The starting design was a 93-residue minibinder, modelled with its strands and third helix against a mostly helical face of the target, the beta-lactamase hydrolase-like protein phosphatase-like domain-containing protein from Alphaproteobacteria.

Target sequence: MADIRKVTESFAVAPQIDVDDFASIQEDGFKFIINNRPDEETFGQMPGATANAKATEFGMGYKAVPISGPGDFMKSMKALNDAIAESEGPVLAYCRSGTRSISLWSLAQVKIGAETPESAIEKAKMAGYDLSHLEPTLNQLAGSK

Starting binder sequence: QVEIYQVKTKDKKKYDKLFKAILKILAEKESAEKKVKKIEKEAKKLGLTMKLIEEDPAEELSEVLGSSPIIILPLPDDEDDSLYLNIFRPKNQ

Modelled complex:
């Protein structure tokens, strides 16, 4: 079973998921999966193509939005926000530990004013992730919208 | 155009000291260019190397930063014992 960490009513993150997790993810009501993990980071990692096929099998949308370097966070905010806005239900994003996924969520949502830096950090904390180190970045993005 | 500088270290104490120094430098009334030079100087004092890792001509990155000065994106790595600090500098600043 996936280790799903809810962030909001519409968004959750998880560590790397596997082929056996998709049925329970669908049963939990998720409608869209974002894969933030580049292929082949770890030997034996489920490939993105396999995740896409499994999501489709269970009637969920899928998008690969790989984060492999710092520039990818800035380039990927729109893709994350679009998935949340366009999905007909909750979105699940995953990477290796969930940290890249929830970090991207915080940056993307703050950039558009859907979260404040404080609310993003608090919601991440409730989901089990300490994003306090991102506060200066979140403050800069909040001021740039 | 945006330049991305990175400092990588496994030393948590040096990471924390540099991060605090960066926050002080960002609060100064200086150009982005002078701030980057000061950040590099602080890294060297700690025995750390700051490297230019990417010049991104993509308009998406410029659009996010606009005319903003330096954005620091610390990337904690729960699965790796390396710590990263990334400094984004718009070239027109």
């Amino acid at each position: 079973m996936a280790d799903i960490r809810k962030v909001t009513e519409s968004f959750a993150v998880a560590p790397q998921i596997d082929v056996d997790d998709f049925a329970s993810i669908q049963e939990d009501g998720f409608k869209f999966i974002i894969n933030n993990r580049p292929d082949e980071e770890t030997f034996g990692q489920m490939p993105g193509a396999t995740a896409n096929a499994k999501a489709t099998e269970f009637g969920m949308g899928y998008k690969a939005v790989p984060i492999s370097g710092p520039g990818d966070f800035m380039k990927s905010m729109k893709a994350l926000n679009d998935a949340i806005a366009e999905s007909e239900g909750p979105v699940l994003a995953y990477c290796r530990s969930g940290t890249r996924s929830i970090s991207l969520w915080s940056l993307a949502q703050v950039k558009i004013g859907a979260e404040t830096p404080e609310s993003a950090i608090e919601k991440a904390k409730m989901a089990g992730y300490d994003l306090s180190h991102l506060e200066p970045t979140l403050n800069q993005l909040a001021g740039s919208k | 155009q945006v330049e991305i500088y990175q400092v990588k270290t496994k030393d948590k104490k040096k990471y924390d000291k540099l991060f605090k120094a960066i926050l002080k430098i960002l609060a100064e009334k200086e150009s982005a260019e002078k701030k980057v030079k000061k950040i590099e100087k602080e890294a060297k004092k700690l025995g750390l190397t700051m490297k230019l890792i990417e010049e991104d001509p993509a308009e998406e990155l410029s659009e996010v930063l606009g005319s903003s000065p330096i954005i620091i994106l610390p990337l904690p790595d729960d699965e790796d014992d390396s710590l990263y600090l990334n400094i984004f500098r718009p070239k027109n600043q």

Binder strand 3 ran through the interface. Its I71 lay on target T137 and Q140, L73 on target F73 and L107, and L75 on target P70 and F73. Backbone hydrogen bonds joined binder I70 and I72 to target Q140 and T137. From helix 3, binder L61 and V64 covered target M74, K75 and M77, while binder F19 and L23 in helix 1 rested on target P136. Salt bridges linked binder E54 and D56 to target K75, and binder E79 to target R96. All structures and outcomes here were predicted by computation, and none was tested experimentally.

The first mutant evaluated was I70S/I71Q, and it was predicted to bind more loosely than the starting design, which remained the running best. Binder loop position 70 lost its backbone hydrogen bond to target Q140, and binder Q71 kept contact with that glutamine but left target T137. Two polar replacements may have unsettled the entry to strand 3, though their effects could not be separated.

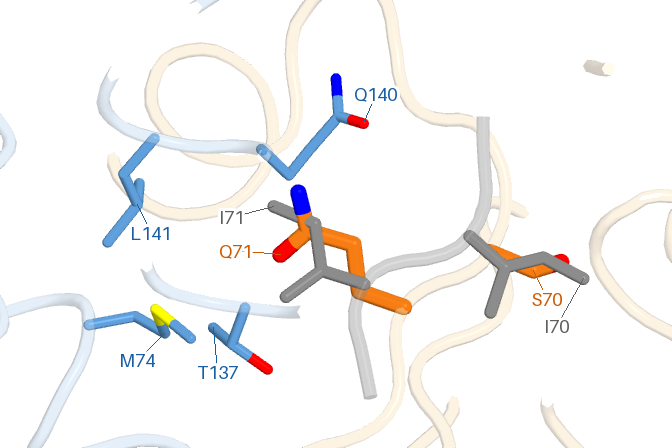
Binder I70S/I71Q near target M74, T137, Q140 and L141, with old side chains in gray, new ones in orange and target residues in blue. In every panel, a dashed line is a polar contact in that particular model; the text goes by what most predictions agree on, which may be fewer bonds.

Relative to the running best, Q6D/S68T seemed in the model to strongly disfavor complex formation. Binder Q6 in strand 1 had only grazed target P70, as binder loop residue S68 had target S144. The mutant could not be placed reliably on the target, and those marginal contacts did not explain so large a loss.

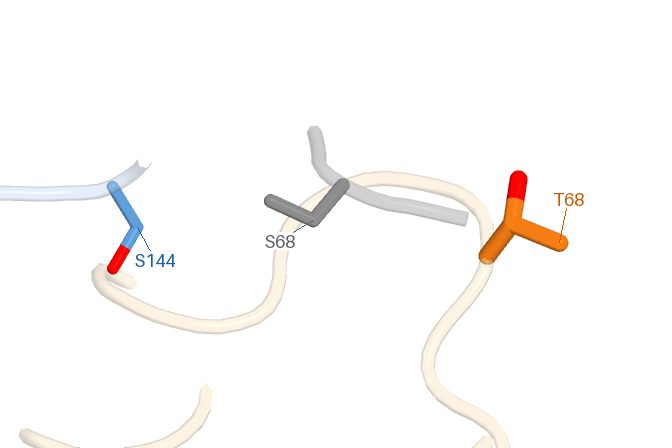
Binder S68T beside target S144, with the mutant laid onto the earlier design's pose.

Swapping in F19Y/I72T left a weaker predicted binder. Binder Y19 stayed on target P136 and added a hydrogen bond to the backbone of target H133. However, binder T72 lacked the backbone bond that isoleucine had made to target T137, and neighboring I71 came away from target Q140. Loosening strand 3 plausibly cost more than the new hydroxyl supplied.

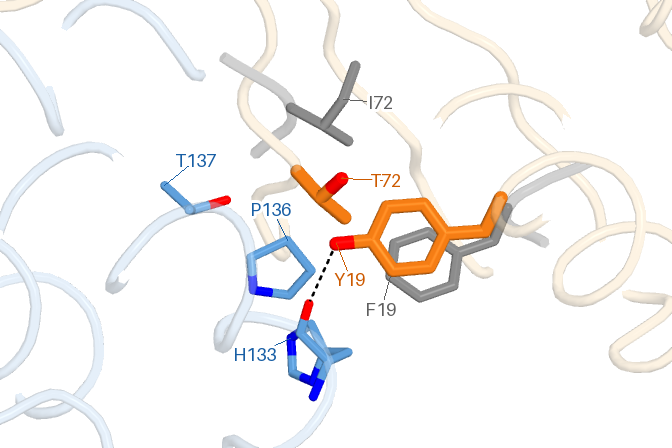
Binder F19Y/I72T with target H133, P136 and T137.

Q6N/L75P made the design bind worse in the prediction. Binder N6 made no lasting contact, and binder P75 gave up the leucine's packing against target P70 and F73. The pose shifted, bringing helix 1 onto target H133 and breaking both salt bridges to target K75. Proline is short and lacks a backbone NH, making it the likelier cause within a strand.

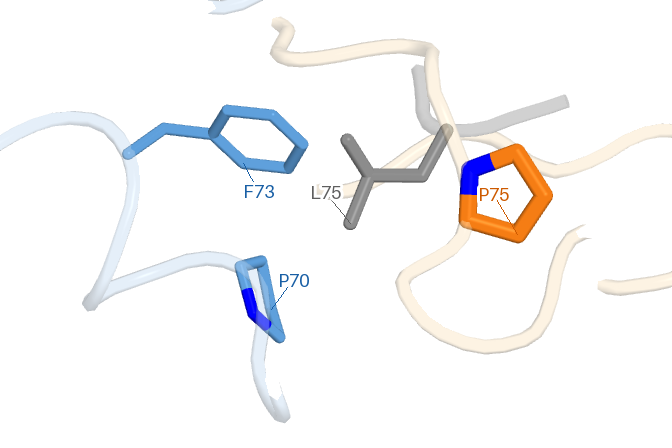
Binder L75P with target P70 and F73.

For I71V/D78N, predicted binding stayed about the same, and the mutant was not kept. The smaller binder V71 only brushed target M74, T137 and Q140, while binder N78, at a loop position with little previous contact, gained a backbone hydrogen bond to target R96. A loss and a gain may have cancelled, or both may have mattered little.

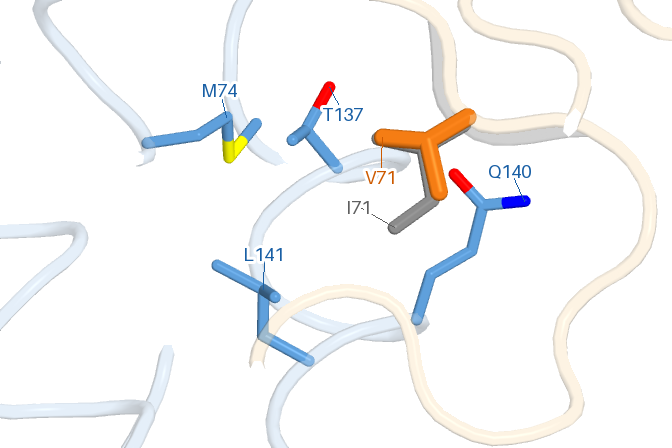
Binder I71V among target M74, T137, Q140 and L141.

The computed call on I53K/I71K was weakened binding. In strand 2, binder K53 hardly reached target P70, where isoleucine had packed, and adjacent E54 lost its salt bridge to target K75. Binder K71 retained target Q140 but not T137. Charged side chains probably suited these packing sites poorly, though either mutation could have dominated.

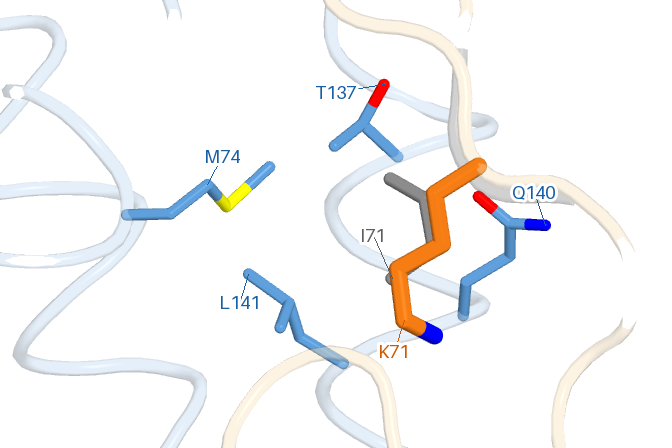
Binder I71K near target M74, T137, Q140 and L141.

E79Q was evaluated alone, and the mutant was predicted to bind about as tightly as the running best, which stayed in place. Neutralizing this binder loop residue removed its salt bridge to target R96, while binder P74 and L75 picked up target L134. That salt bridge appeared dispensable in this background.

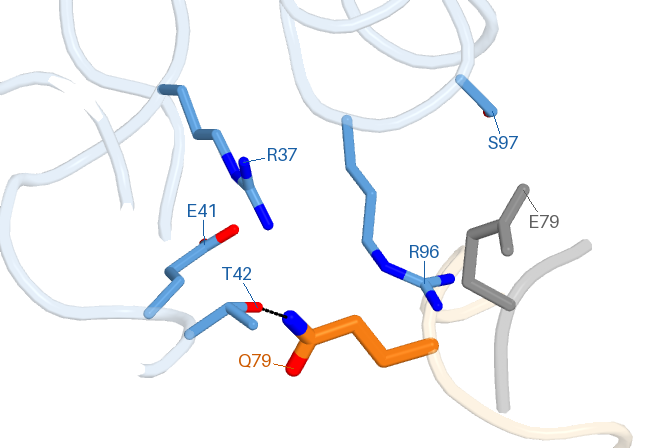
Binder E79Q with target R37, E41, T42, R96 and S97.

Relative to the running best, I71H seemed to leave modelled complex formation unaffected and was not adopted. Binder H71 lay against target Q140 without the isoleucine's packing on T137. Glutamine and lysine had shown the same pattern, so losing that contact alone probably did not account for their mutants' weaker predictions.

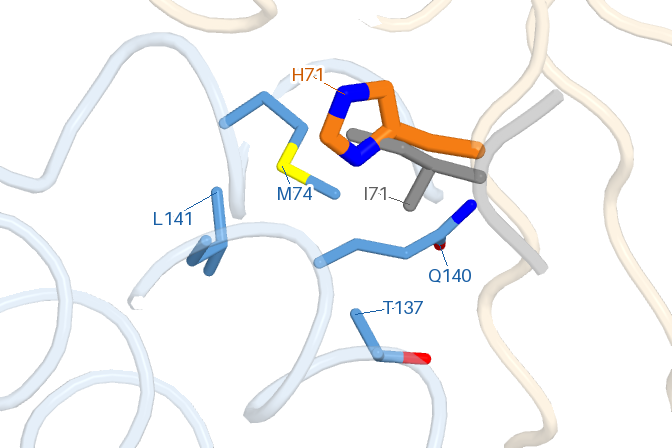
Binder I71H facing target M74, T137, Q140 and L141.

Introducing V64Q/L73S gave a binder expected to be weaker. Binder Q64 in helix 3 exchanged target M77 for M74 and K111, and binder S73 left target F73 and L107 for H133. The pose moved, rearranging the backbone bonds at the start of strand 3. Serine was probably too small and polar for the hydrophobic patch that leucine had filled, although V64Q may have contributed.

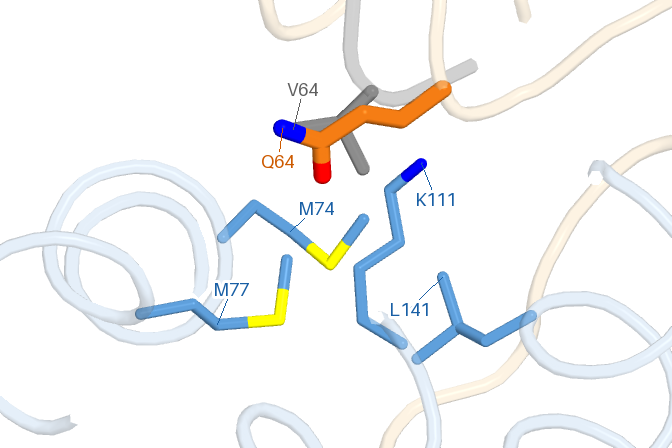
Binder V64Q with target M74, M77, K111 and L141.

S68N made the design bind better in the model, and this mutant became the running best. Where serine had skimmed target S144, binder N68 formed a hydrogen bond to the backbone of target Q140. Binder P74 also gained target L134, while binder I71 lost target T137. The gain belonged to this single mutation, most likely because the longer amide reached a backbone partner that serine had not.

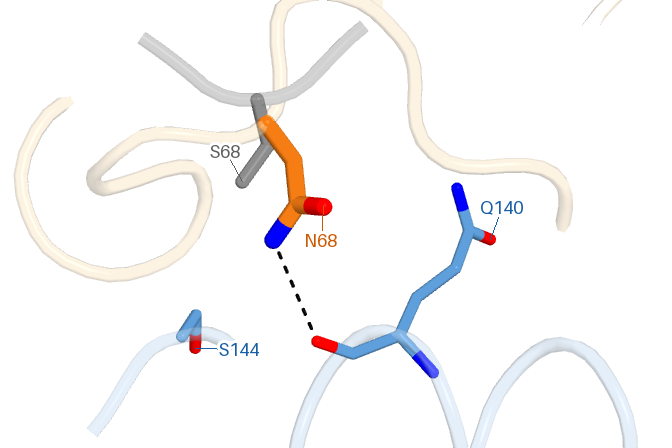
Binder S68N beside target Q140 and S144.

For A58S/I71M, predicted binding improved, and both mutations were carried forward with S68N. Binder I71 had by then been packing only against target Q140, whereas methionine spanned target M74, T137, Q140 and L141. Binder S58, in a loop, came into faint contact with target K75. Binder V64 gained a backbone hydrogen bond to target K111, though some packing was lost elsewhere. The long, flexible, nonpolar methionine offered the more plausible explanation, but it was not tested alone.

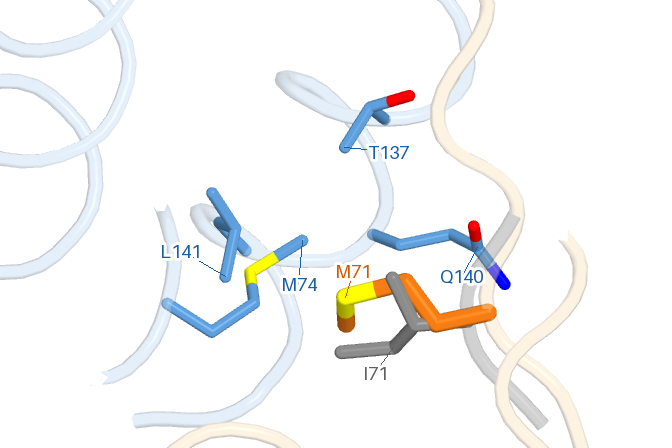
Binder I71M among target M74, T137, Q140 and L141.

The prediction for Q6M/E79Q was weaker binding than the running best. Binder M6 lost the light touch on target P70. Binder E79 had been salt-bridged to target R100 in this background, despite sitting near the like charge of target E41. Glutamine instead hydrogen-bonded to that glutamate, binder D78 took over the salt bridge, and binder M71 slipped off target T137. Since E79Q alone had been neutral earlier, either Q6M or the changed background could have been responsible.

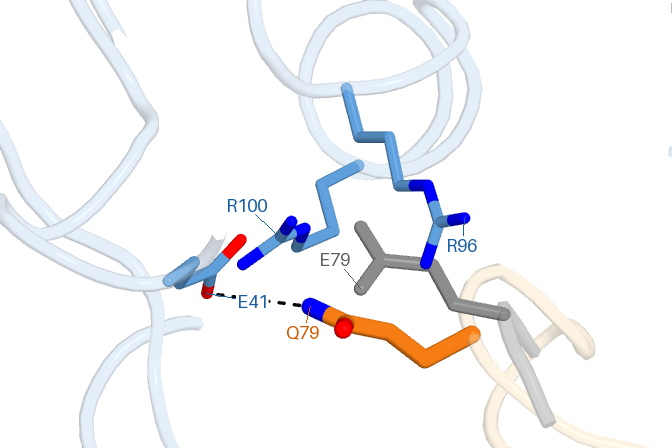
Binder E79Q with target E41, R96 and R100.

Next evaluated was L73R/D77E, which was predicted to bind far more loosely. Binder L73 had nestled against target P70, F73 and M74, but arginine lay on target H133 instead. Binder loop residue 77 traded target T99 for R96, S97 and a salt bridge with R100. The pose shifted, and binder V64 and I70 lost their backbone bonds to the target. As with serine, a polar residue at binder position 73 appeared to displace the interface, and the new loop contacts did not compensate.

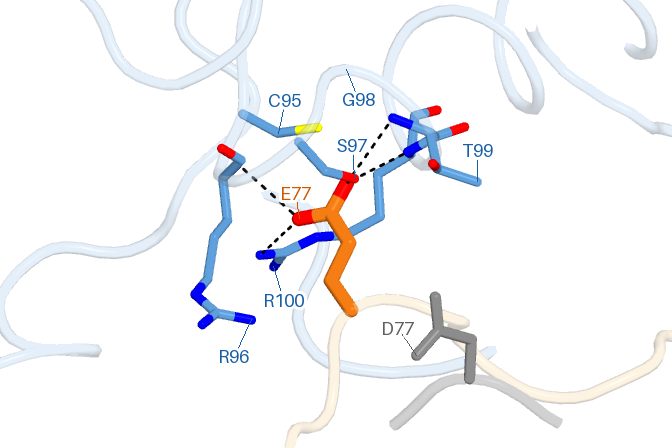
Binder D77E near target R96, S97, T99 and R100, with the old binder laid onto the new pose.

Compared with the running best, F19M/I72K seemed to disfavor complex formation sharply in the model, and no dependable bound arrangement emerged. Binder F19 had covered target H133 and P136, and the backbone of binder I72 had bonded to target T137 and Q140. Lysine can make the same backbone bonds, so any damage from it was presumably indirect, perhaps through poorer support of strand 3. Losing the aromatic ring could also have mattered.

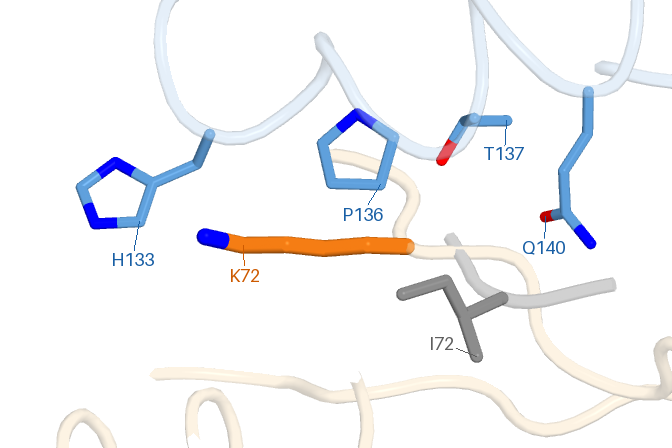
Binder I72K near target H133, P136, T137 and Q140, with the mutant laid onto the earlier design's pose.

Swapping in S67P left an about equally good predicted binder, and it was not retained. Serine in this binder loop had made no stable contact, whereas proline rested against target S144. The loop seemed to tolerate the rigid ring, but this peripheral contact apparently added little.

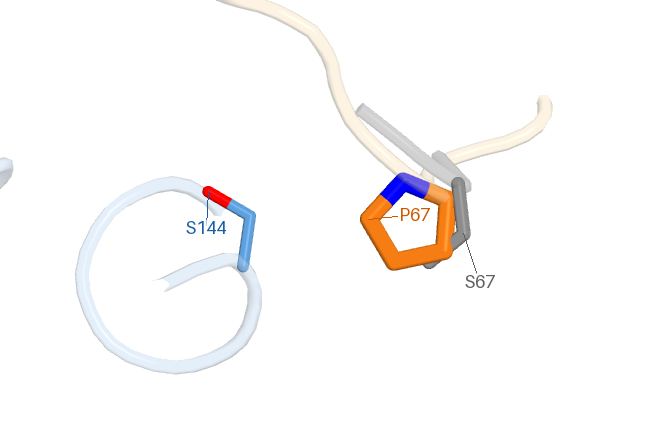
Binder S67P beside target S144.

L61I/Y84Q made the design bind better by computation, and both mutations entered the running best. In helix 3, binder I61 packed against target M74 and K75, where leucine had by then held only the methionine. In strand 4, binder Q84 lightly met target P70, whereas tyrosine had had no steady partner. Binder L75 regained target P70 and binder D78 formed a salt bridge with target R100, although binder M71 left target M74. A subtly better fit across the interface seemed likely, with neither mutation isolated.

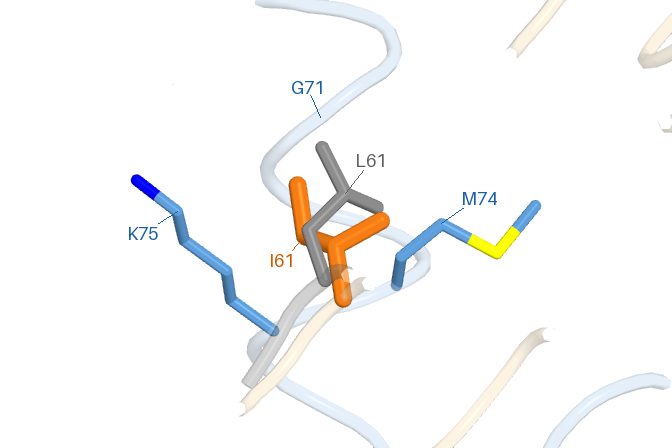
Binder L61I with target G71, M74 and K75.

For E54D/P74F, predicted binding deteriorated greatly. The shorter binder D54 in strand 2 lost the salt bridge to target K75. Binder F74 still met target H133, as proline had, but neighboring binder L73 lost target P70. Reduced reach of the acid and altered strand geometry were both possible causes, though the modest contact changes did not fully explain the size of the drop.

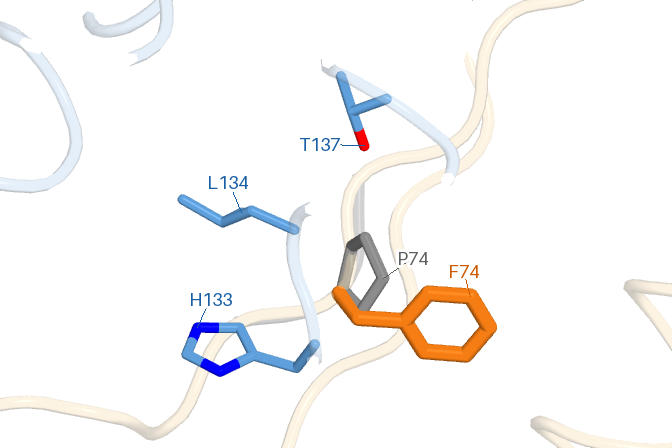
Binder P74F with target H133, L134 and T137.

The computed call on E63K/I72V was essentially unchanged binding, so the running best stood. Binder position 63 in helix 3 only skimmed target K111 with either charge. Binder V72 preserved both backbone bonds to target T137 and Q140, while binder D56 lost its salt bridge to target K75. Set beside the threonine and lysine mutants, this suggested that a nonpolar, beta-branched residue suited binder position 72.

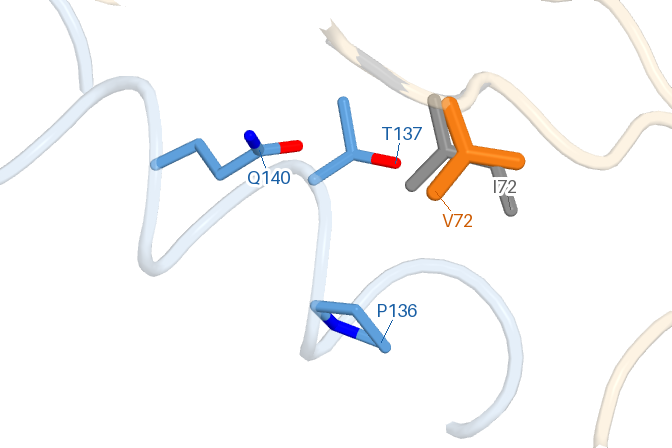
Binder I72V with target P136, T137 and Q140.

When E59K/S62L was evaluated, it was predicted to bind about as tightly as the running best and was not kept. Neither position in binder helix 3 held a target contact before or after, which probably explained the tolerance of a charge reversal and a larger hydrophobic residue.

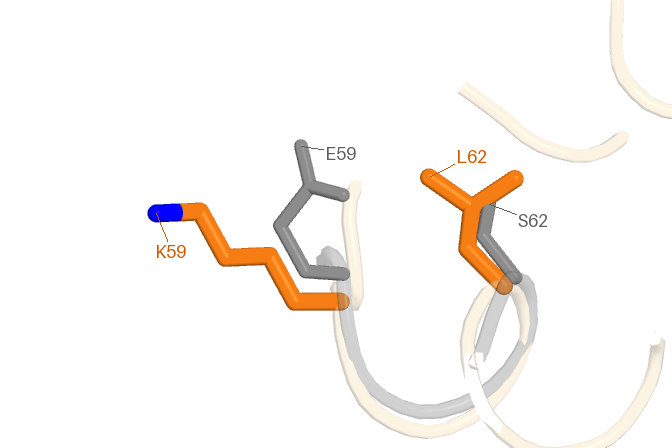
Binder E59K/S62L, with no target residue close enough to be drawn.

The best design overall carried A58S/L61I/S68N/I71M/Y84Q. It was predicted to bind far better than the starting design, with a confidently modelled interface.

Final binder sequence: QVEIYQVKTKDKKKYDKLFKAILKILAEKESAEKKVKKIEKEAKKLGLTMKLIEEDPSEEISEVLGSNPIMILPLPDDEDDSLQLNIFRPKNQ

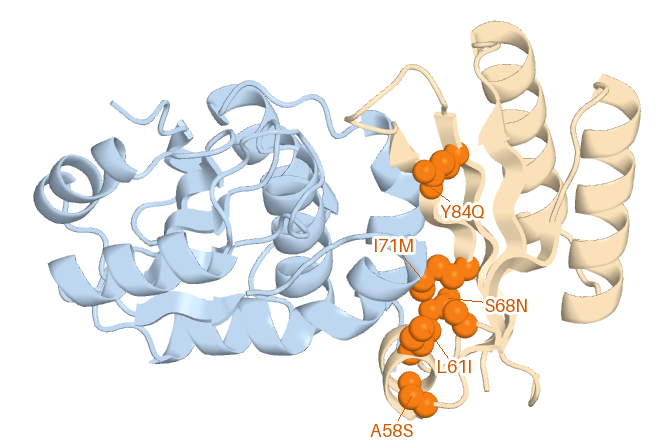
The whole final complex, with the target in pale blue, the binder in pale orange and side chains that differ from the start as orange spheres.

The predictions favored hydrophobic cover over target P70, F73, M74, M77 and L107, supplied by binder L73 and L75 together with I53, I61, V64 and F88. Binder F19 and L23 covered target P136. Along target T137 and Q140, the models favored backbone hydrogen bonds from binder positions 70 and 72, with isoleucine or valine at 72, asparagine at 68 to reach the target backbone, and probably methionine at 71 to extend the packing to target L141. Acidic binder residues complemented target K75 and R100, with glutamate at 54 worth retaining, although some individual salt bridges were expendable.

The changes to avoid, inferred from paired mutations, were polar or charged residues at binder positions 53, 72 and 73, proline at 75, and the combination of a shorter acid at 54 with a bulky ring at 74. Every mutant that altered binder Q6 or F19 also fared worse, though neither position was tested alone. Binder positions 59, 62, 63 and 67 accepted the changes tried, but extra polar contacts at the rim did not restore predicted binding once the central strand had lost its seat.